Researcher: The target is a response regulator from Methanobacteriaceae.

Target sequence: MNYRPIKVLLIEDDPNHARALEAMLERVKEFDYVLVHCYKLHDGLEELKNTKFDVILLDLRLPDSEGISTFRAVHSNFPEIPIVIFTALFNHEIALQSLKEGAQEYLFKGEFDGQDLSTAIMHSMARVQHLLSLKTVYST

Starting nanobody: QVQLVESGGGLVQAGGSLRLSCAASGFTFSNQFMYWYRQAPGKEREWVAAIVPDGGRTEYADSVKGRFTISRDNAKNTVYLQMNSLKPEDTAVYYCYVDLYDDYWGQGTQVTVSA

Predicted structure:
């Protein structure tokens, strides 16, 4: 594949979950990626201020933030970057509300495989890019 | 003004080595992913290597894995491509690239590998 690697920011406090997710991504054939991993929301927000990423993989349960407020803190500051939520927070009301507020996917840990993750990433990037192109058209 | 300036290209025999450099200016270099691409005559430009901002992770196109090494020196605002075991199919113009919401390319440096 001749395309540049996707720039991924992973915000996840559990190194075993991060390693499991990277193992899933390593089997994906649809794209290559380079990844920066942050353990806390604060550190993730600092990375986003300084570095352009293509997609954010966000756990809602972090040492410094939990639930929908974790999503809101990232999305309100960086609305152009697609967010794929993956979390052990099994709450379908939070999942629905996050999607209504602009999360691109909400994946429950233990309920998806590498193909599901790959698809979520690619579709999330395509959806956000499409929305940005429509915004440009209507703004002119 | 974002500027990327490649150097270090040249003519080399197959099996040889070259080291390319890209001097960057006009942006906070240490914050950005940096990339090398190449374009052979009559072909589309293809990525070759990528490096994260702190240099701790790298990724390579399959065609160059094990032969090429990307590195960076954030104090000098420079990214490097060490090319070993060169093959004639590595002949191309090599470009430094950064994504800053727009695409920024260097002018390129020619690498020619003779049989």
């Amino acid at each position: 594949m001749n395309y540049r690697p996707i720039k991924v920011l992973l915000i996840e406090d559990d190194p075993n979950h991060a390693r499991a997710l990277e193992a899933m991504l390593e089997r994906v054939k649809e794209f290559d990626y380079v990844l920066v991993h942050c353990y806390k929301l604060h550190d993730g927000l600092e990375e986003l201020k300084n570095t352009k990423f293509d997609v954010i993989l966000l756990d809602l349960r972090l040492p410094d933030s939990e639930g929908i407020s974790t999503f809101r803190a990232v999305h309100s500051n960086f609305p152009e970057i697609p967010i794929v939520i993956f979390t052990a927070l099994f709450n379908h009301e939070i999942a629905l509300q996050s999607l209504k507020e602009g999360a691109q996917e909400y994946l429950f840990k233990g309920e998806f495989d590498g193909q599901d993750l790959s698809t979520a990433i690619m579709h999330s990037m395509a959806r956000v890019q499409h929305l940005l192109s429509l915004k440009t058209v209507y703004s002119t | 003004q974002v500027q990327l300036v490649e150097s270090g290209g040249g003519l080399v025999q197959a099996g040889g080595s070259l080291r390319l450099s890209c001097a960057a200016s006009g942006f906070t270099f240490s914050n950005q992913f940096m990339y090398w691409y190449r374009q052979a005559p009559g072909k589309e430009r293809e990525w070759v290597a990528a490096i994260v901002p702190d240099g701790g992770r790298t990724e390579y196109a399959d065609s160059v894995k094990g032969r090429f090494t990307i590195s960076r020196d954030n104090a000098k605002n420079t990214v490097y491509l060490q090319m070993n075991s060169l093959k004639p199919e590595d002949t191309a113009v090599y470009y430094c690239y950064v994504d800053l919401y727009d695409d920024y390319w260097g002018q390129g440096t020619q690498v020619t590998v003779s049989a």

Modeller: The structures are predictions, and every change in binding is a computational model's assessment of them, not a measurement.

Researcher: Numbering sequentially along each chain, what does Tyr35→Leu in the binder's CDR1 do?

Modeller: It comes out ahead in the prediction and becomes the parent sequence. Tyrosine lies against the target's Arg4 and Pro5, while leucine keeps only Pro5. Elsewhere, binder Val52 gains target Val36, and binder Glu46 and Ala50 lose target Asn2 and Pro5, respectively. A smaller nonpolar side chain may let the neighbouring residues settle better.

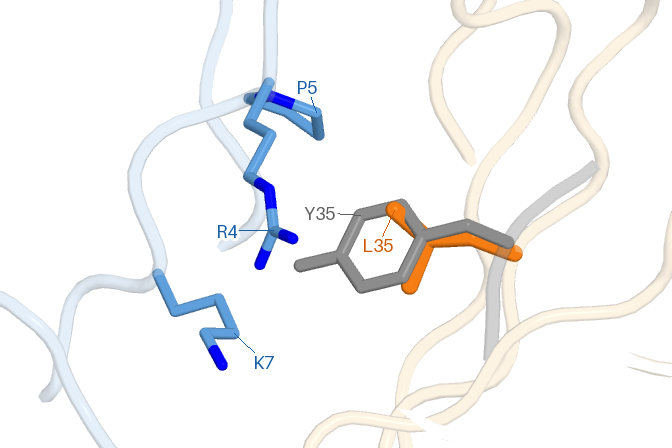
Tyr35→Leu, with the old side chain gray, the new one orange, and target Arg4, Pro5 and Lys7 blue. The close-ups each come from a single predicted structure, whose polar contacts are dashed; the text counts only contacts that most of the models share.

Researcher: What about Pro53→Gly in CDR2?

Modeller: That mutant falls far behind. Proline only grazes the target's Val36 and Thr51, yet with glycine the binder cannot be placed reliably. Such light contact hardly explains the loss, so proline's rigidity may be holding the loop in shape.

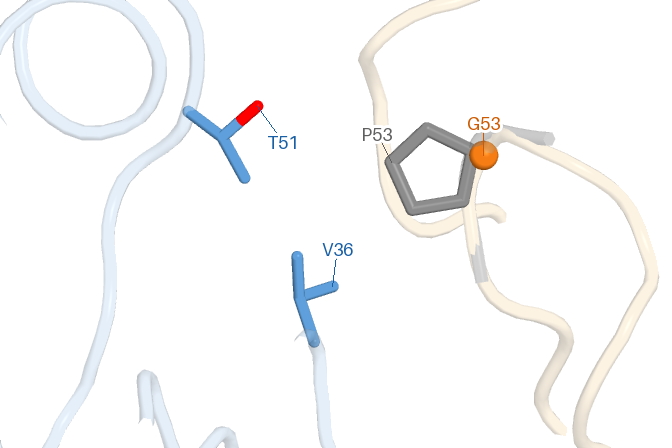
Pro53→Gly beside target Val36 and Thr51.

Researcher: And its neighbour, Val52→Tyr?

Modeller: The prediction puts it far behind the parent sequence. Valine makes a compact hydrophobic contact with the target's Val36, and the tyrosine mutant has no dependable bound structure. There is probably too little room for a large ring against this strand.

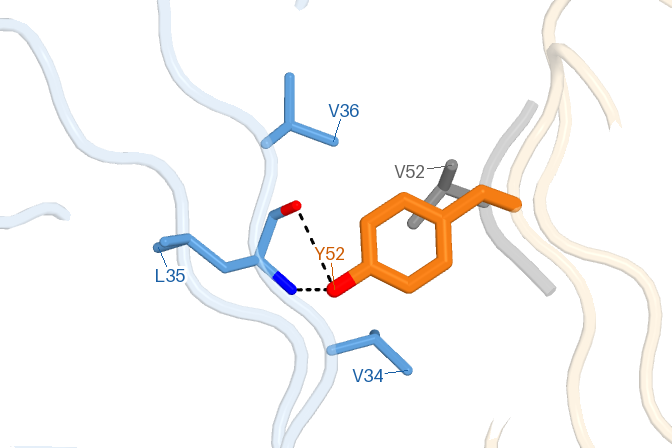
Val52→Tyr with target Val34, Leu35 and Val36.

Researcher: How does Phe33→Tyr in CDR1 fare?

Modeller: It comes out far behind. Phenylalanine nestles among the target's Lys7, Val34, Val36, Thr51 and Phe53, a largely nonpolar patch to which lysine can contribute its carbon chain. With tyrosine the binding mode becomes uncertain, perhaps because the added hydroxyl crowds the site or is buried without a partner.

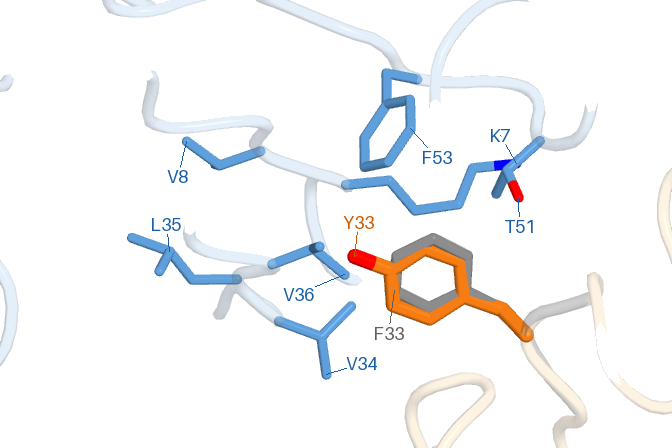
Phe33→Tyr laid onto the parent's pose, among target residues including Lys7, Val34, Val36 and Phe53.

Researcher: What happens with Phe33→Ser?

Modeller: This also lands far behind in the prediction. No convincing complex emerges, and serine is presumably too short and polar to replace the ring's contact with the target's valines and Phe53.

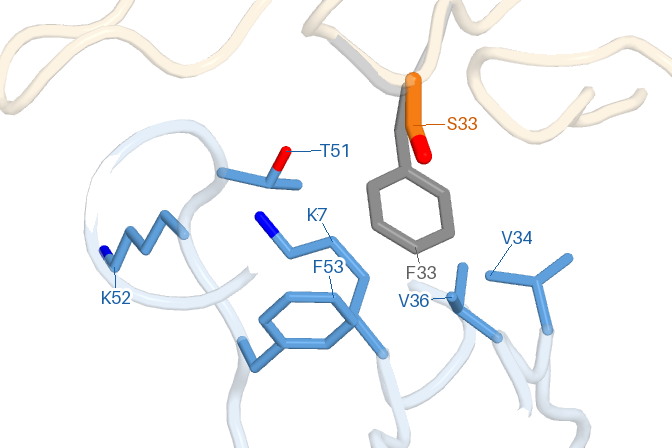
Phe33→Ser overlaid on the parent's pose, near target Val34, Val36, Thr51 and Phe53.

Researcher: Back at binder position 35, what about Leu35→Ser?

Modeller: Serine comes out behind, so leucine stays. Leucine rests against the target's Pro5, whereas the mutant's placement is unclear. Shrinking this residue seems useful only while enough nonpolar surface remains to meet the proline ring.

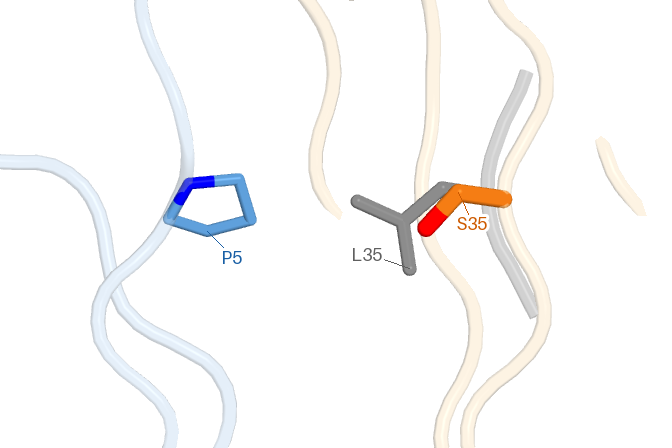
Binder Leu35→Ser next to target Pro5.

Researcher: What does Gln32→Leu do in CDR1?

Modeller: It drops far behind the parent sequence. Glutamine forms a hydrogen bond to the backbone of the target's Asn50, which leucine's side chain cannot do. The mutant has no reliable docking arrangement, suggesting that this bond helps locate the loop against the target's helix.

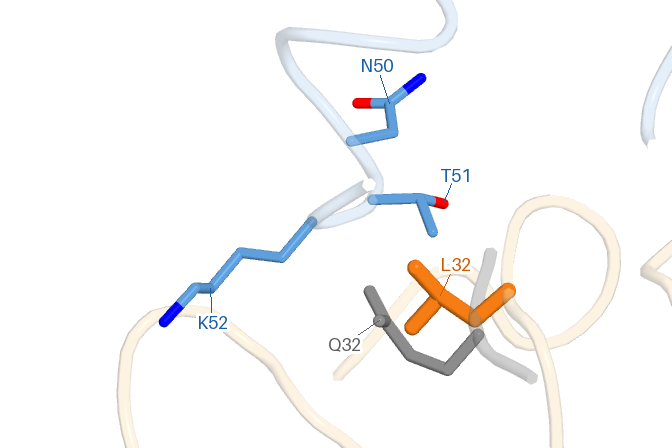
Gln32→Leu with target Asn50, Thr51 and Lys52.

Researcher: And Gly56→Asn in CDR2?

Modeller: The prediction places it ahead, and Asn56 joins Leu35 in the parent sequence. Neither glycine nor asparagine is in consistent contact with the target, but binder Ala50 now meets target Pro5 and binder Val52 meets target Val34. The benefit looks indirect, possibly because replacing a flexible glycine steadies the loop.

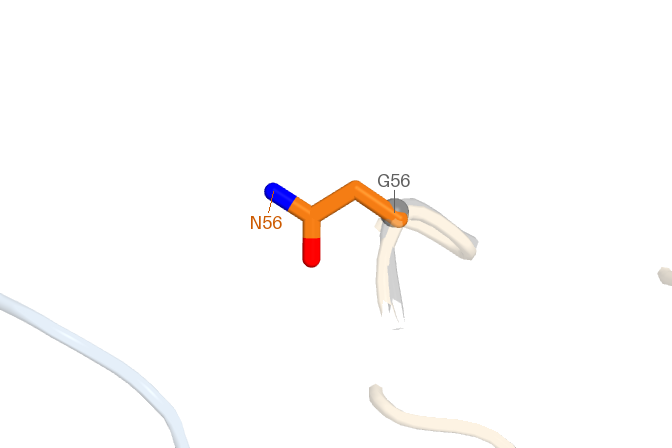
Gly56→Asn, with no target residue close enough to draw.

Researcher: How about Phe33→Asn?

Modeller: That one finishes far behind. The parent's ring covers the patch around the target's Val34, Val36 and Phe53, while the mutant finds no well-defined position. A small polar amide is likely a poor match for those hydrophobic side chains.

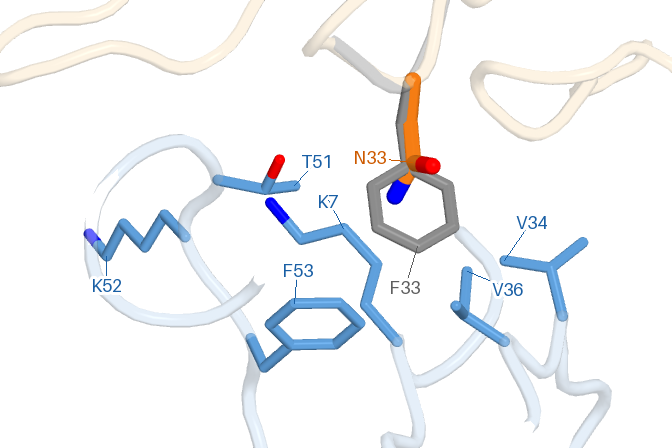
Phe33→Asn laid onto the parent's pose, beside target Lys7, Val34, Val36 and Phe53.

Researcher: What is the result of Arg57→Val in CDR2?

Modeller: It comes out behind in the prediction. Arginine forms a salt bridge with the target's Glu22 and leans on the target's Leu35. Valine loses the charge pair and only brushes that leucine, so both reach and positive charge appear useful here.

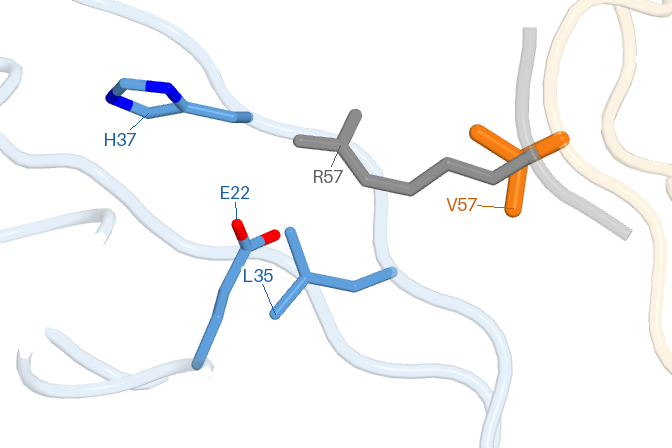
Arg57→Val with target Glu22, Leu35 and His37.

Researcher: In CDR3, what about Asp99→Tyr?

Modeller: This mutant trails the parent sequence by a wide margin. Aspartate makes salt bridges with the target's Lys7 and Lys52 and also sits closely against Lys52. Tyrosine yields no trustworthy complex, plausibly because it puts a bulky neutral ring where the lysines favor a small negative group.

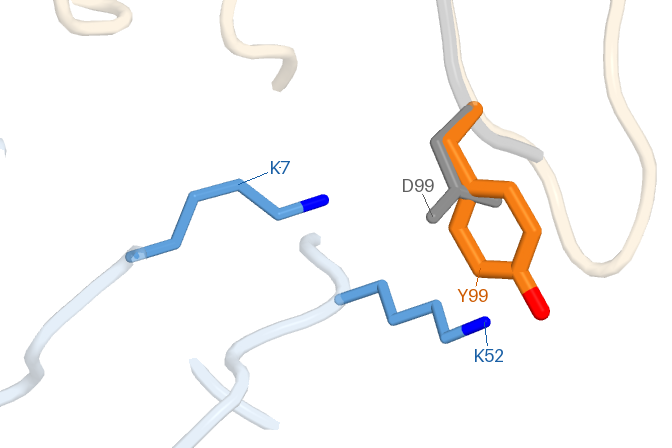
Asp99→Tyr overlaid on the parent's pose, with target Lys7 and Lys52.

Researcher: And Arg57→Pro?

Modeller: Proline ends up far behind in the prediction. It cannot reproduce arginine's salt bridge to target Glu22 and is unlikely to cover target Leu35 as well. Valine has those shortcomings too, but only proline leaves the binder's placement in doubt, so its constrained backbone may also distort CDR2.

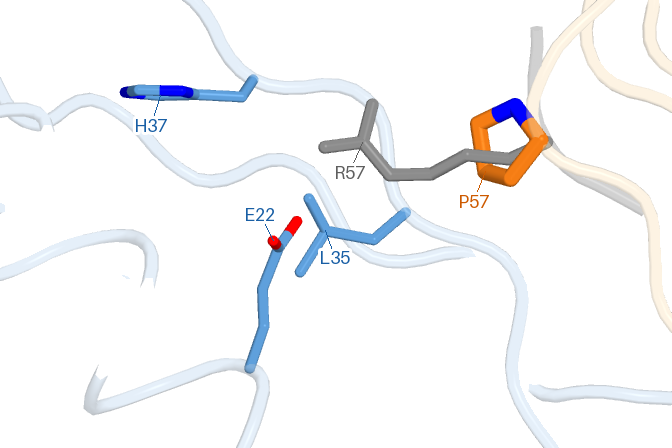
Arg57→Pro near target Glu22, Leu35 and His37.

Researcher: How does Phe33→Met compare with the parent sequence?

Modeller: It comes out far behind, with no clear binding mode. Methionine is nonpolar, so hydrophobicity alone seems insufficient. The patch spanning the target's Lys7, Val34 and Phe53 probably needs the flat, rigid shape of phenylalanine as well.

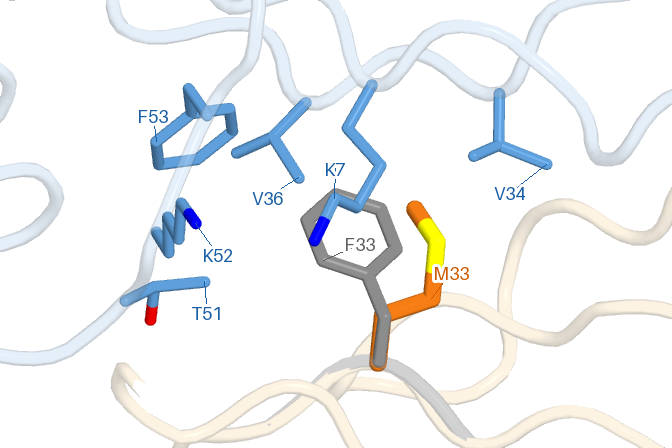
Phe33→Met laid onto the parent's pose, among target Lys7, Val34, Val36 and Phe53.

Researcher: What if binder Leu35→Tyr restores the starting residue?

Modeller: The reversal falls behind, and leucine is kept. In this parent, leucine only skims the target's Arg4 and Pro5, while tyrosine presses against both and against Lys7. Binder Glu59 also gains target Pro5, and binder Asp99 gains a salt bridge to target Arg4.

However, Asp99 now lies near the target's similarly charged Asp54, and binder Phe33 and Val52 both lose target Val36. That repulsion and the lost hydrophobic packing may outweigh the additions, so a mutation has to be judged across the whole interface.

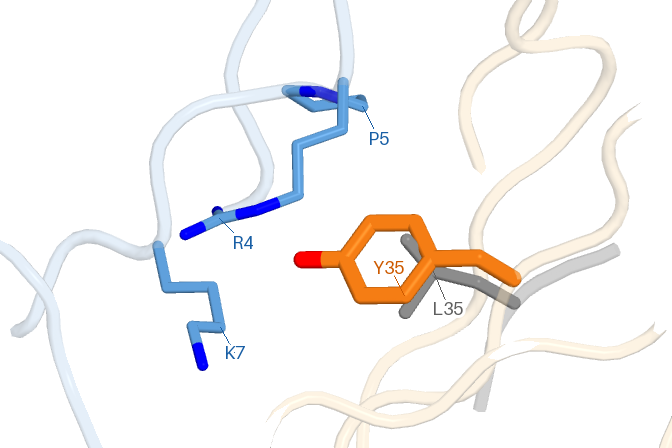
Binder Leu35→Tyr with target Arg4, Pro5 and Lys7.

Researcher: What does Tyr101→Glu do in CDR3?

Modeller: It comes out far ahead in the prediction and is carried into the parent sequence. Tyrosine has only a glancing contact with the target's Lys52, and glutamate has no persistent partner. The gains lie elsewhere: binder Leu100 makes a backbone hydrogen bond to target Lys52, and the binder's framework Tyr37 meets target Asn2 and hydrogen-bonds to the backbone of target Tyr3.

Removing the ring may let CDR3 settle differently, and a negative charge may suit this lysine-bearing surface. This mutant cannot separate those explanations.

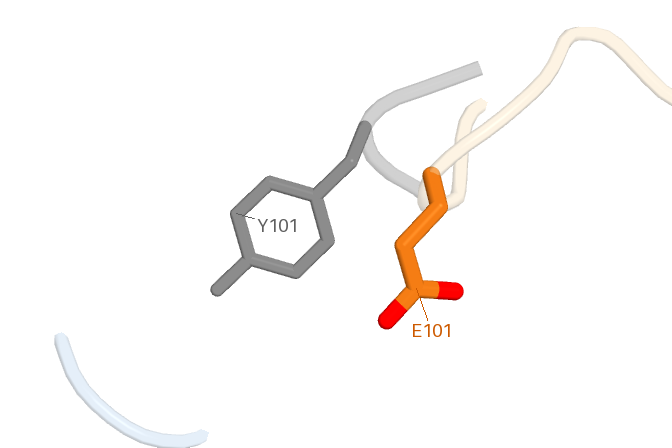
Tyr101→Glu, with no target residue near enough to show.

Researcher: And next to it, Leu100→Asp?

Modeller: It is about level with the parent sequence, which keeps leucine. The backbone hydrogen bond to the target's Lys52 disappears and aspartate finds no lasting contact, but binder Gln32 gains a hydrogen bond to target Thr51. The changes may roughly cancel.

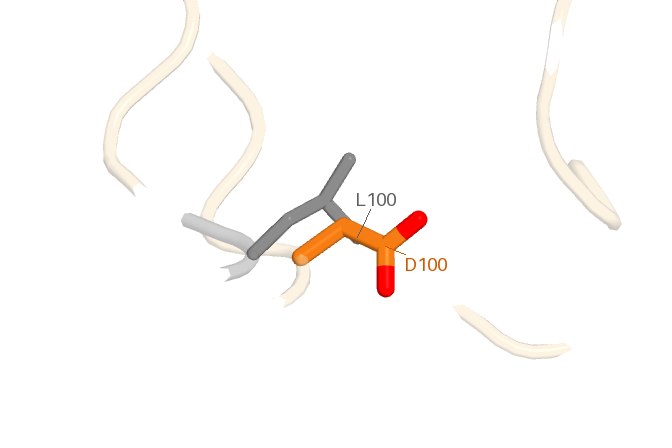
Leu100→Asp, with no target residue within drawing range.

Researcher: What about Phe33→Arg?

Modeller: The prediction leaves it far behind. Phenylalanine fits against the target's Val34, Val36 and Phe53, whereas arginine gives no credible bound arrangement. It would probably bury a positive charge in that nonpolar patch, close to the target's Lys7.

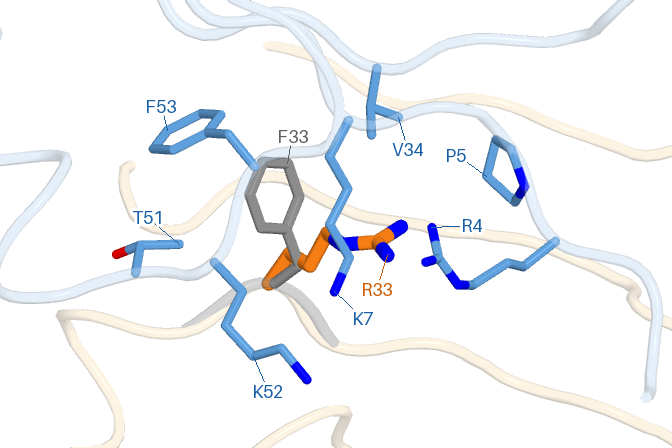
Phe33→Arg overlaid on the parent's pose, near target Arg4, Lys7, Val34 and Phe53.

Researcher: How does Ala50→Tyr in CDR2 fare?

Modeller: It comes out far behind. Alanine sits just within reach of the target's Pro5 and Val34, and with tyrosine the complex is no longer well defined. A light contact need not mean spare room, and the ring may push the surfaces apart.

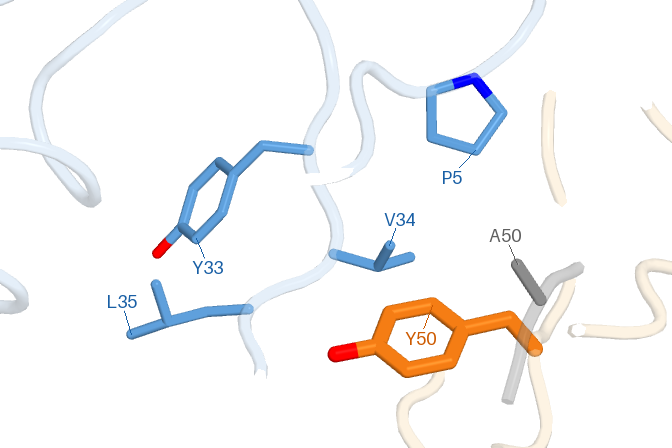
Ala50→Tyr with target Pro5, Tyr33, Val34 and Leu35.

Researcher: Which design is best overall?

Modeller: The one carrying Tyr35→Leu, Gly56→Asn and Tyr101→Glu. It comes out far ahead of the starting nanobody, and its interface is predicted with confidence.

Final sequence: QVQLVESGGGLVQAGGSLRLSCAASGFTFSNQFMLWYRQAPGKEREWVAAIVPDGNRTEYADSVKGRFTISRDNAKNTVYLQMNSLKPEDTAVYYCYVDLEDDYWGQGTQVTVSA

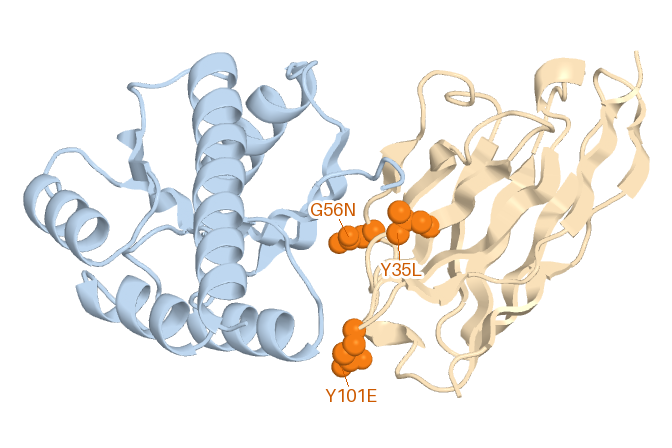
The whole final complex, with the target pale blue, the binder pale orange and the side chains that differ from the start as orange spheres.

Researcher: What does this target want from a binder?

Modeller: The predictions favor a closely fitted hydrophobic centre, with binder Phe33 on the patch around target Val34, Val36 and Phe53, and compact Val52 beside it. Leucine does best of the residues tried at binder position 35, facing target Pro5 along with the binder's Trp47, which is not varied here.

Around that centre, they favor polar anchors: binder Gln32 bonding to the backbone of target Asn50, a long positive Arg57 reaching target Glu22, and a negative Asp99 pairing with target Lys7 and Lys52. They also prefer the binder's Pro53, Asn56 and Glu101, which seem to help indirectly.

The changes they disfavor are replacing Phe33, even with tyrosine or methionine, putting large rings at binder positions 35, 50 or 52, shrinking position 35 to serine, and giving up the polar anchors. Glycine at 53 and proline at 57 are also best avoided, probably because they disturb the shape of CDR2.